Interviewer: The target is a GTE12-like transcription factor from Vigna unguiculata, possibly just one domain of it.

Its sequence is: MSQKEWKKREKKRKVEDATRMDNCKRMQCWMMMKRLMVGRYAWVFKKNDLNKKIMSLRDIELKLKRLEYSKVDDFADDMRKVFSYPLGYPSKSEVHRIAREISQSFEFKWKTTKNKWILEKQNL

The starting minibinder, 65 residues long, is: MREIRRLKAAMREALREFLRDFGDEDDAEIIKEMVEFFRTLIRHILRESSSSNGGSSSSDDDLIF

Backbone model:
């Protein structure tokens, strides 16, 4: 096994360990979700409740309470599913514009948060 | 114990961020929901570390406060 391949496997293992869901991370995830549920744009996501095949913010909250996320990125994937419905509106609509802004804001926050979790693990 | 202490710190930070962004007394219901989510996580921690019969409304409030 090459040194380059060994370093890649080591980095992957550290990332997987740092991004395993735990209760502190659940609290942070709950906050990210709840801000959208109670924020000024909550009405955009209430439309998701009209179809049981569409992931809703309420579905995510229940999964958090039931400890149904084993990896933090599983939470992020459900958030992306929630965003996908309003992002399907016409591109010039208010719904689509708001969903695009929220999606971009979420992805920035998510990247920053994951980096913090990874760095915290490395500083042990 | 250390997990509960760390969760308390995470809750404090979450509350601080919420009050910074929304910052009014009219959001008492949301703060209540945050506390209830925190208590749900505490019950799971205590259940894993002891018997499974905890978590009722008459459960050990002194373990949380």
């Amino acid at each position: 096994m090459s040194q380059k391949e060994w370093k890649k496997r080591e980095k992957k293992r550290k990332v997987e360990d740092a991004t395993r869901m735990d209760n502190c991370k659940r609290m942070q995830c709950w906050m990210m979700m709840k801000r959208l549920m109670v924020g000024r744009y909550a009405w955009v996501f209430k439309k998701n409740d009209l179809n049981k095949k569409i992931m809703s913010l309420r579905d995510i909250e229940l999964k958090l309470k039931r400890l149904e996320y084993s990896k933090v990125d599983d939470f992020a994937d459900d958030m992306r599913k929630v965003f996908s419905y309003p992002l399907g509106y016409p591109s010039k609509s208010e719904v689509h514009r708001i969903a695009r802004e929220i999606s971009q804001s979420f992805e920035f926050k998510w990247k920053t948060t994951k980096n913090k979790w990874i760095l915290e693990k490395q500083n042990l | 114990m250390r997990e509960i202490r760390r969760l308390k710190a995470a809750m404090r930070e979450a509350l601080r961020e919420f009050l910074r962004d929304f910052g009014d007394e009219d959001d008492a219901e949301i703060i209540k929901e945050m506390v209830e989510f925190f208590r749900t996580l505490i019950r799971h921690i205590l259940r894993e570390s002891s018997s499974s019969n905890g978590g009722s409304s008459s459960s050990d409030d002194d373990l949380i406060f």

What is the site like?

Designer: It is mostly helical. Target Met27, Trp30, Met31, Val38 and Leu64 offer a hydrophobic surface, accompanied by polar Asn23 and basic residues such as Arg26, Arg35 and Lys65. Two binder helices lie against it. Every structure and binding outcome here is computed, and none comes from an assay.

Interviewer: Is predicted binding lower or higher after the binder change p.His44Val?

Designer: Lower. In helix 2, His44 hydrogen-bonds to the backbone of target Lys65 and rests against target Leu67. Valine keeps the Leu67 contact, but its side chain cannot hydrogen-bond, which probably explains the loss. The starting design remains the baseline, meaning the best design so far.

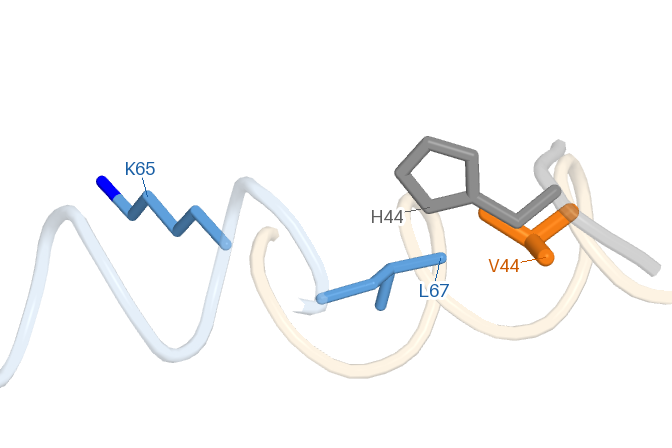
The change p.His44Val beside target Lys65 and Leu67, with the old side chain gray, the new one orange and target residues blue. Here and below, any dashes link polar atoms that lie close in one sampled model; some don't hold up in repeat predictions, and the text doesn't count them.

Interviewer: Does the p.Met11Ala + p.Phe37Leu mutant bind more tightly or more loosely?

Designer: Far more loosely, by prediction, so it is dropped. Binder Phe37 in helix 2 spans target Arg26, Met27, Trp30, Leu64 and Lys65, while leucine reaches only Met27 and Trp30. In helix 1, alanine only grazes target Met27, where Met11 packs. Both side chains shrink, and either could be responsible.

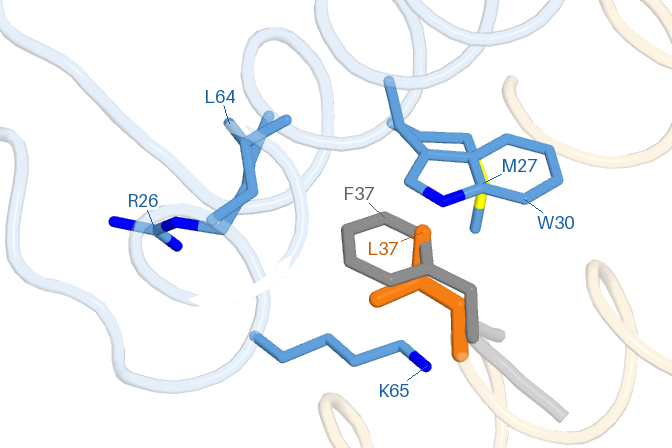
The change p.Phe37Leu among target Arg26, Met27, Trp30, Leu64 and Lys65.

Interviewer: Does p.Glu17Asp + p.Asp21Arg weaken the interaction?

Designer: Yes, the modelled interaction weakens, and the baseline stays. Both original helix 1 residues form salt bridges with target Arg35. Asp17 keeps its bridge, but Arg21 puts a positive charge beside that arginine. Repulsion is a plausible cause, though neither change is isolated.

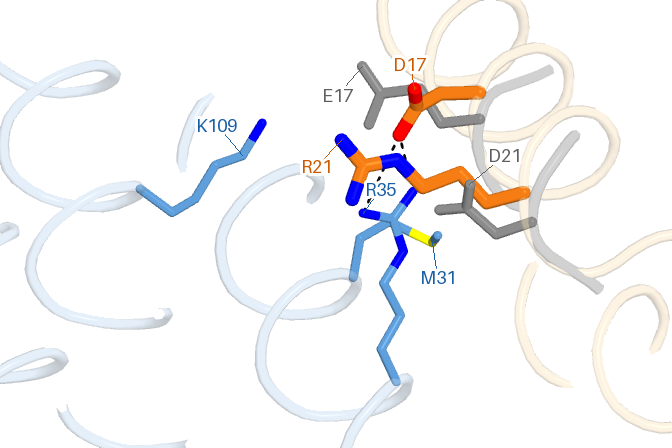
The changes p.Glu17Asp + p.Asp21Arg with target Met31, Arg35 and Lys109.

Interviewer: After p.Phe18His, does the binder attach better?

Designer: Yes, it is predicted to attach better, and this becomes the baseline. Either ring at this helix 1 position lies against target Met31, so that contact doesn't explain the gain. The helices may settle differently, since binder Leu7, Ile30 and Glu33 gain packing against target Met27, Met31 and Lys34, respectively.

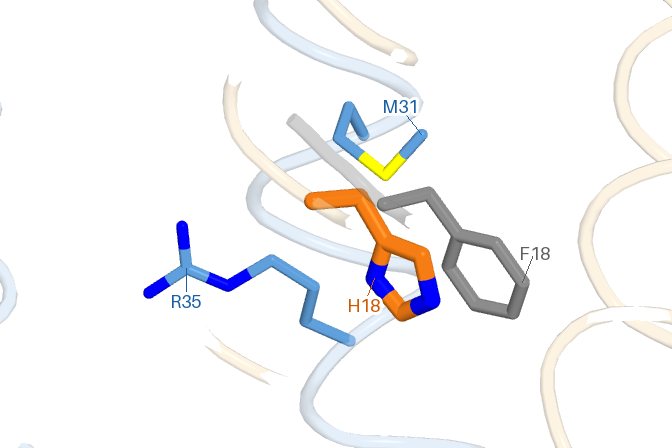
The change p.Phe18His beside target Met31 and Arg35.

Interviewer: Does p.Leu41Tyr leave binding intact?

Designer: No, it severely impairs predicted binding, so leucine stays. Leu41 in helix 2 sits against target Asn23 and Arg26. The mutant cannot be placed reliably on the target, so its contacts are unknown. Tyrosine may simply be too bulky here.

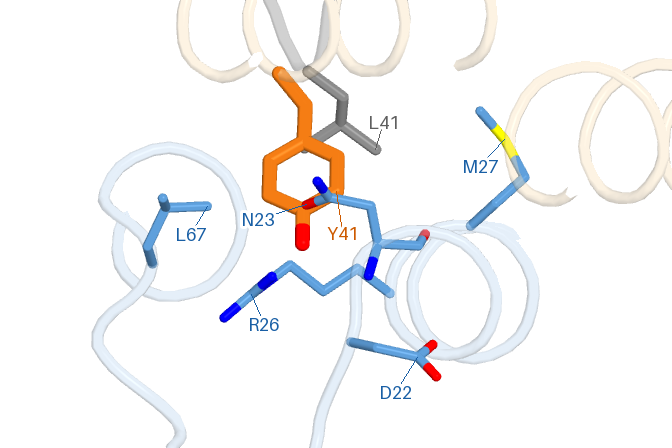
The p.Leu41Tyr mutant laid onto the earlier design's pose, near target Asn23, Arg26 and Met27.

Interviewer: What does p.Met11Ala + p.Ile30Leu do to affinity?

Designer: It raises predicted affinity, and both changes join the baseline. Binder Ala11 still meets target Met27. In helix 2, Leu30 keeps isoleucine's contacts with target Met31 and Val38 and adds Trp30 and Lys34. Leucine branches farther from the backbone, which may suit this surface, but the credit belongs to the pair.

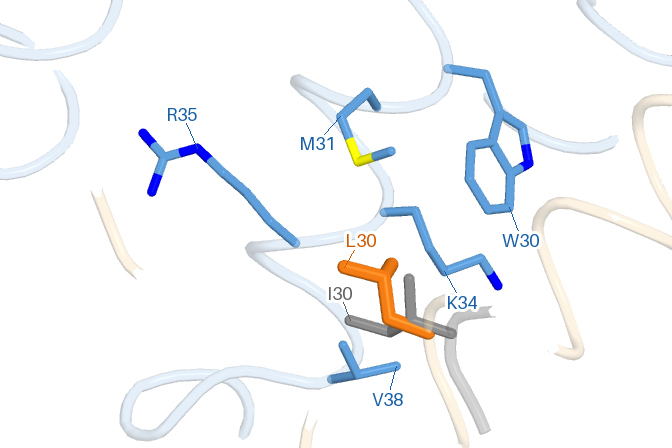
The change p.Ile30Leu among target Trp30, Met31, Lys34 and Val38.

Interviewer: Is binding lower or higher after p.Thr40Arg + p.His44Asn?

Designer: Neither; computed binding is essentially the same, and the baseline stands. In helix 2, Arg40 keeps threonine's packing against target Lys65 and adds a hydrogen bond to its backbone. Asn44 loses histidine's bond to that backbone and only brushes target Lys65 and Leu67. The effects may cancel.

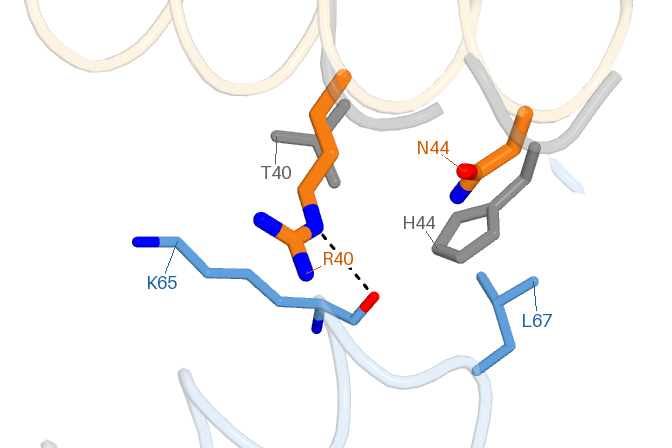
The changes p.Thr40Arg + p.His44Asn beside target Lys65 and Leu67.

Interviewer: Does the p.Met34Leu mutant bind more tightly or more loosely?

Designer: It is expected to bind about as well, so methionine stays. Both side chains reach from helix 2 to target Trp30 and Met31, suggesting that either medium-sized hydrophobic residue serves.

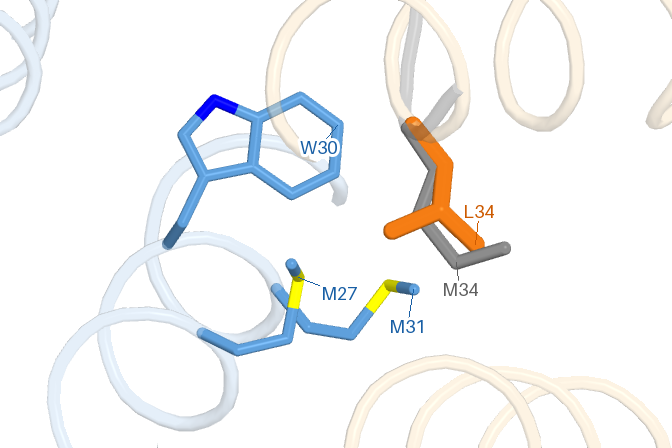
The change p.Met34Leu with target Met27, Trp30 and Met31.

Interviewer: Does p.Glu13Arg + p.Asn53Asp weaken the interaction?

Designer: No, the predicted interaction is essentially unaffected, and neither change is kept. Binder Glu13 has no lasting target contact, and neither does either residue at position 53. Arg13 gains a salt bridge from helix 1 to target Glu120, but such bridges can add little when water competes for the charges.

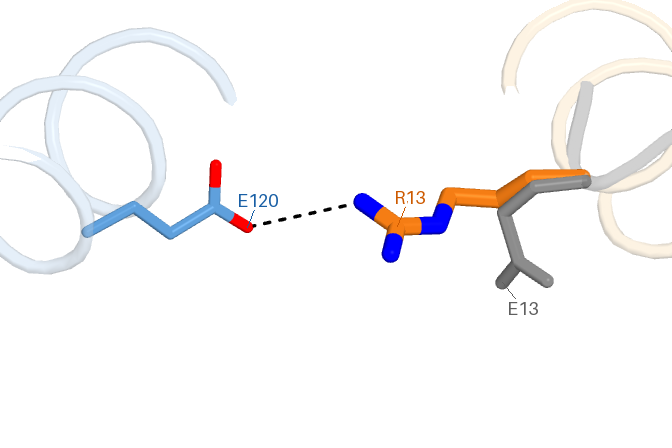
The change p.Glu13Arg beside target Glu120.

Interviewer: After p.His44Asn alone, does the binder attach better?

Designer: No, it is modelled to attach less well, so histidine stays. The shorter asparagine touches target Leu67 but loses the hydrogen bond to the Lys65 backbone. Since the same change is neutral alongside binder Arg40, that arginine appears to compensate, probably by supplying the bond.

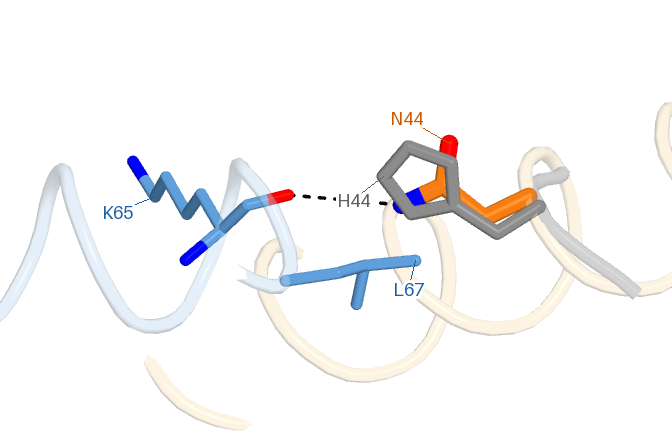
The change p.His44Asn beside target Lys65 and Leu67.

Interviewer: Does p.Phe37Leu + p.His44Asn leave binding intact?

Designer: No, predicted binding falls sharply, and the pair is dropped. Binder Asn44 again lacks the backbone bond, and Leu37 gives up target Arg26, Leu64 and Lys65. The fall exceeds that with p.His44Asn alone, which points to the value of phenylalanine's broad ring.

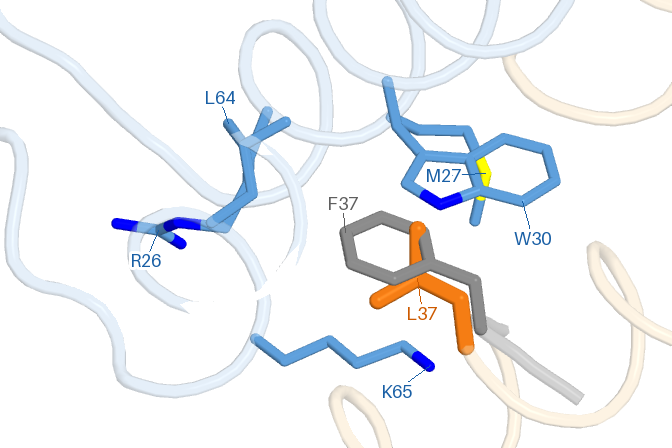
The change p.Phe37Leu with target Arg26, Met27, Trp30, Leu64 and Lys65.

Interviewer: What does p.Ile45Gln do to affinity?

Designer: It reduces computed affinity, so isoleucine stays. Ile45 in helix 2 only skims target Asn23, whereas glutamine hydrogen-bonds to it. However, binder Glu3 loses its own bond to Asn23, and binder Thr40 and His44 lose their hold on target Lys65. The new bond seems to cost more than it brings.

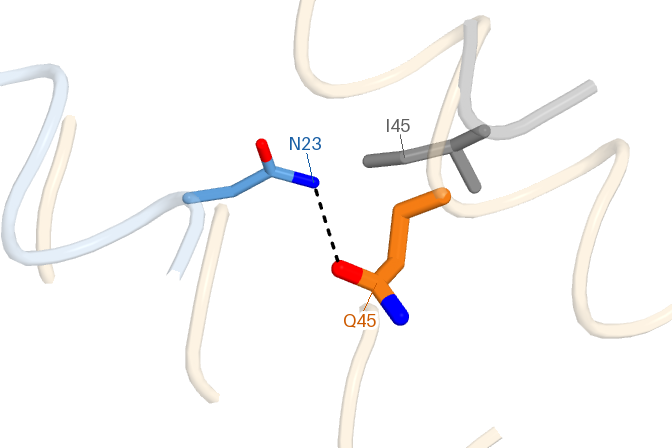
The change p.Ile45Gln beside target Asn23.

Interviewer: Is binding lower or higher after p.Leu7Phe + p.Leu41Val?

Designer: Much lower in the prediction, so the baseline holds. In helix 1, Phe7 meets target Asn23 and Met27 just as leucine does. The shorter binder Val41 scarcely reaches target Asn23 and Arg26. That lost packing is a likely contributor, though the larger ring at position 7 may also matter.

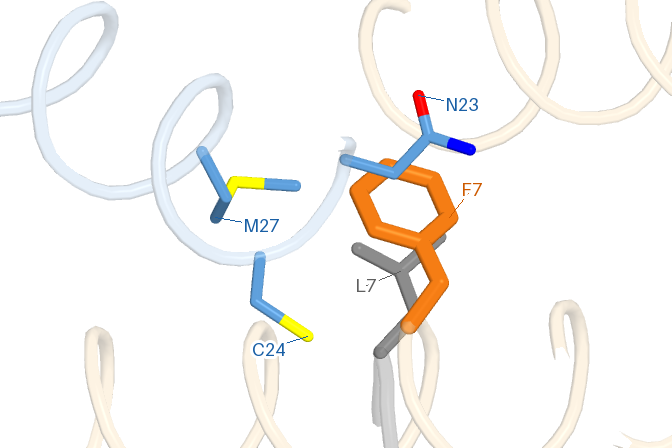
The change p.Leu7Phe near target Asn23, Cys24 and Met27.

Interviewer: Does the p.His18Ser + p.Phe37Trp mutant bind more tightly or more loosely?

Designer: It is predicted to bind far more loosely and is set aside. No dependable arrangement of the complex emerges, so there are no new contacts to read. Serine may be too small to cover target Met31, or tryptophan too large for phenylalanine's place by target Trp30 and Leu64.

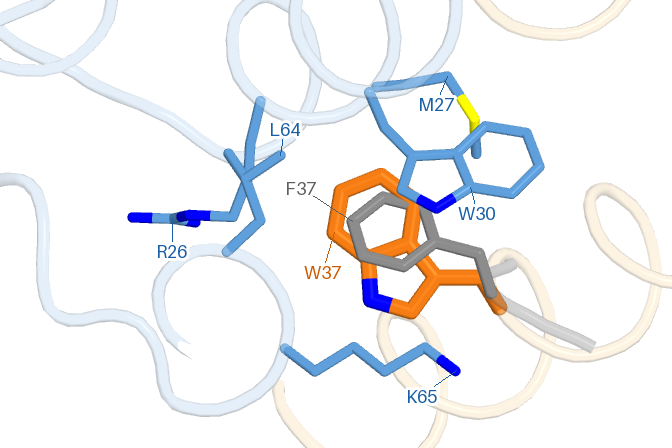
The change p.Phe37Trp with target Arg26, Met27, Trp30, Leu64 and Lys65.

Interviewer: Does p.Ala14Phe weaken the interaction?

Designer: Yes, it greatly weakens the modelled interaction, so alanine stays. Ala14 in helix 1 lies against target Met31, while phenylalanine meets target Gln28 instead. Binder Leu7 and Ala11 lose target Met27, and binder Leu30 loses Met31, as though the ring wedges the surfaces apart.

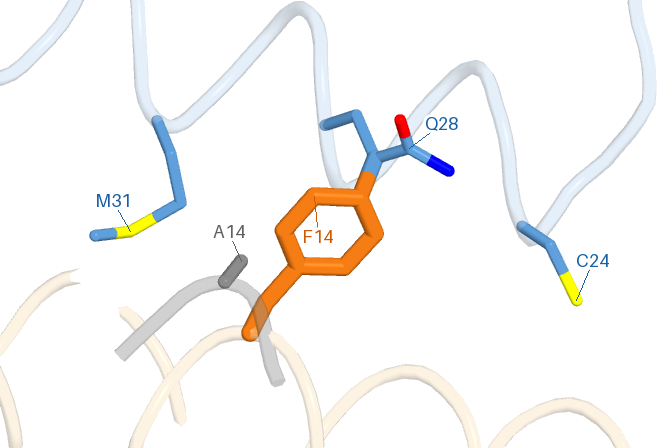
The change p.Ala14Phe among target Cys24, Gln28 and Met31.

Interviewer: After p.His18Ile + p.Thr40Arg, does the binder attach better?

Designer: Yes, it is expected to attach better, and both changes are kept. Binder Ile18 replaces histidine against target Met31 with a wholly nonpolar side chain. Binder Arg40 keeps threonine's contact with target Lys65 and adds the backbone hydrogen bond. Elsewhere, binder Arg6 gains a salt bridge to target Asp22, while binder Glu17 loses one to target Lys109. Either change, or both, could drive the gain.

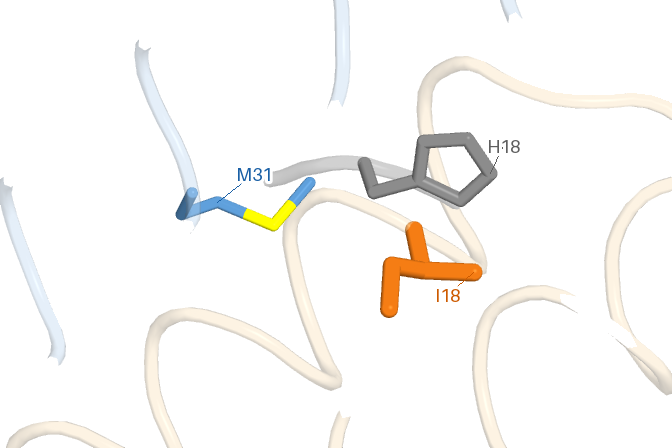
The change p.His18Ile beside target Met31, with the old binder laid onto the new pose.

Interviewer: Which design is best overall?

Designer: That last mutant, which is predicted to bind far better than the start and has a confidently modelled interface. It carries p.Met11Ala + p.Phe18Ile + p.Ile30Leu + p.Thr40Arg.

Its sequence is: MREIRRLKAAAREALREILRDFGDEDDAELIKEMVEFFRRLIRHILRESSSSNGGSSSSDDDLIF

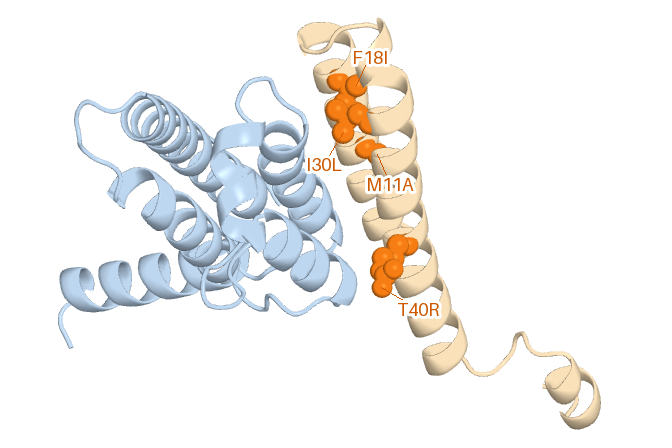
The whole final complex, with the target pale blue, the binder pale orange and side chains that differ from the start as orange spheres.

Interviewer: What does this target want from a binder?

Designer: The predictions favor hydrophobic side chains closely matched in size to the site. On binder helix 2, that means phenylalanine at 37 across target Met27, Trp30 and Leu64, leucine at 41 against target Asn23 and Arg26, and methionine or leucine at 34. Leucine at 30 is favored together with alanine at 11. On helix 1, facing target Met31, they favor a small residue at 14, and at 18 either histidine or, paired with Arg40, isoleucine.

Around that core, they favor a hydrogen bond to the backbone of target Lys65, from binder Arg40 or His44, and acidic residues at binder positions 17 and 21 facing target Arg35. They argue against bulk at 14, tyrosine at 41 and a glutamine at 45 that trades established contacts for a new one. Replacing Phe37, shortening Leu41 and putting a positive charge at 21 also look unfavorable, though that evidence comes from paired changes.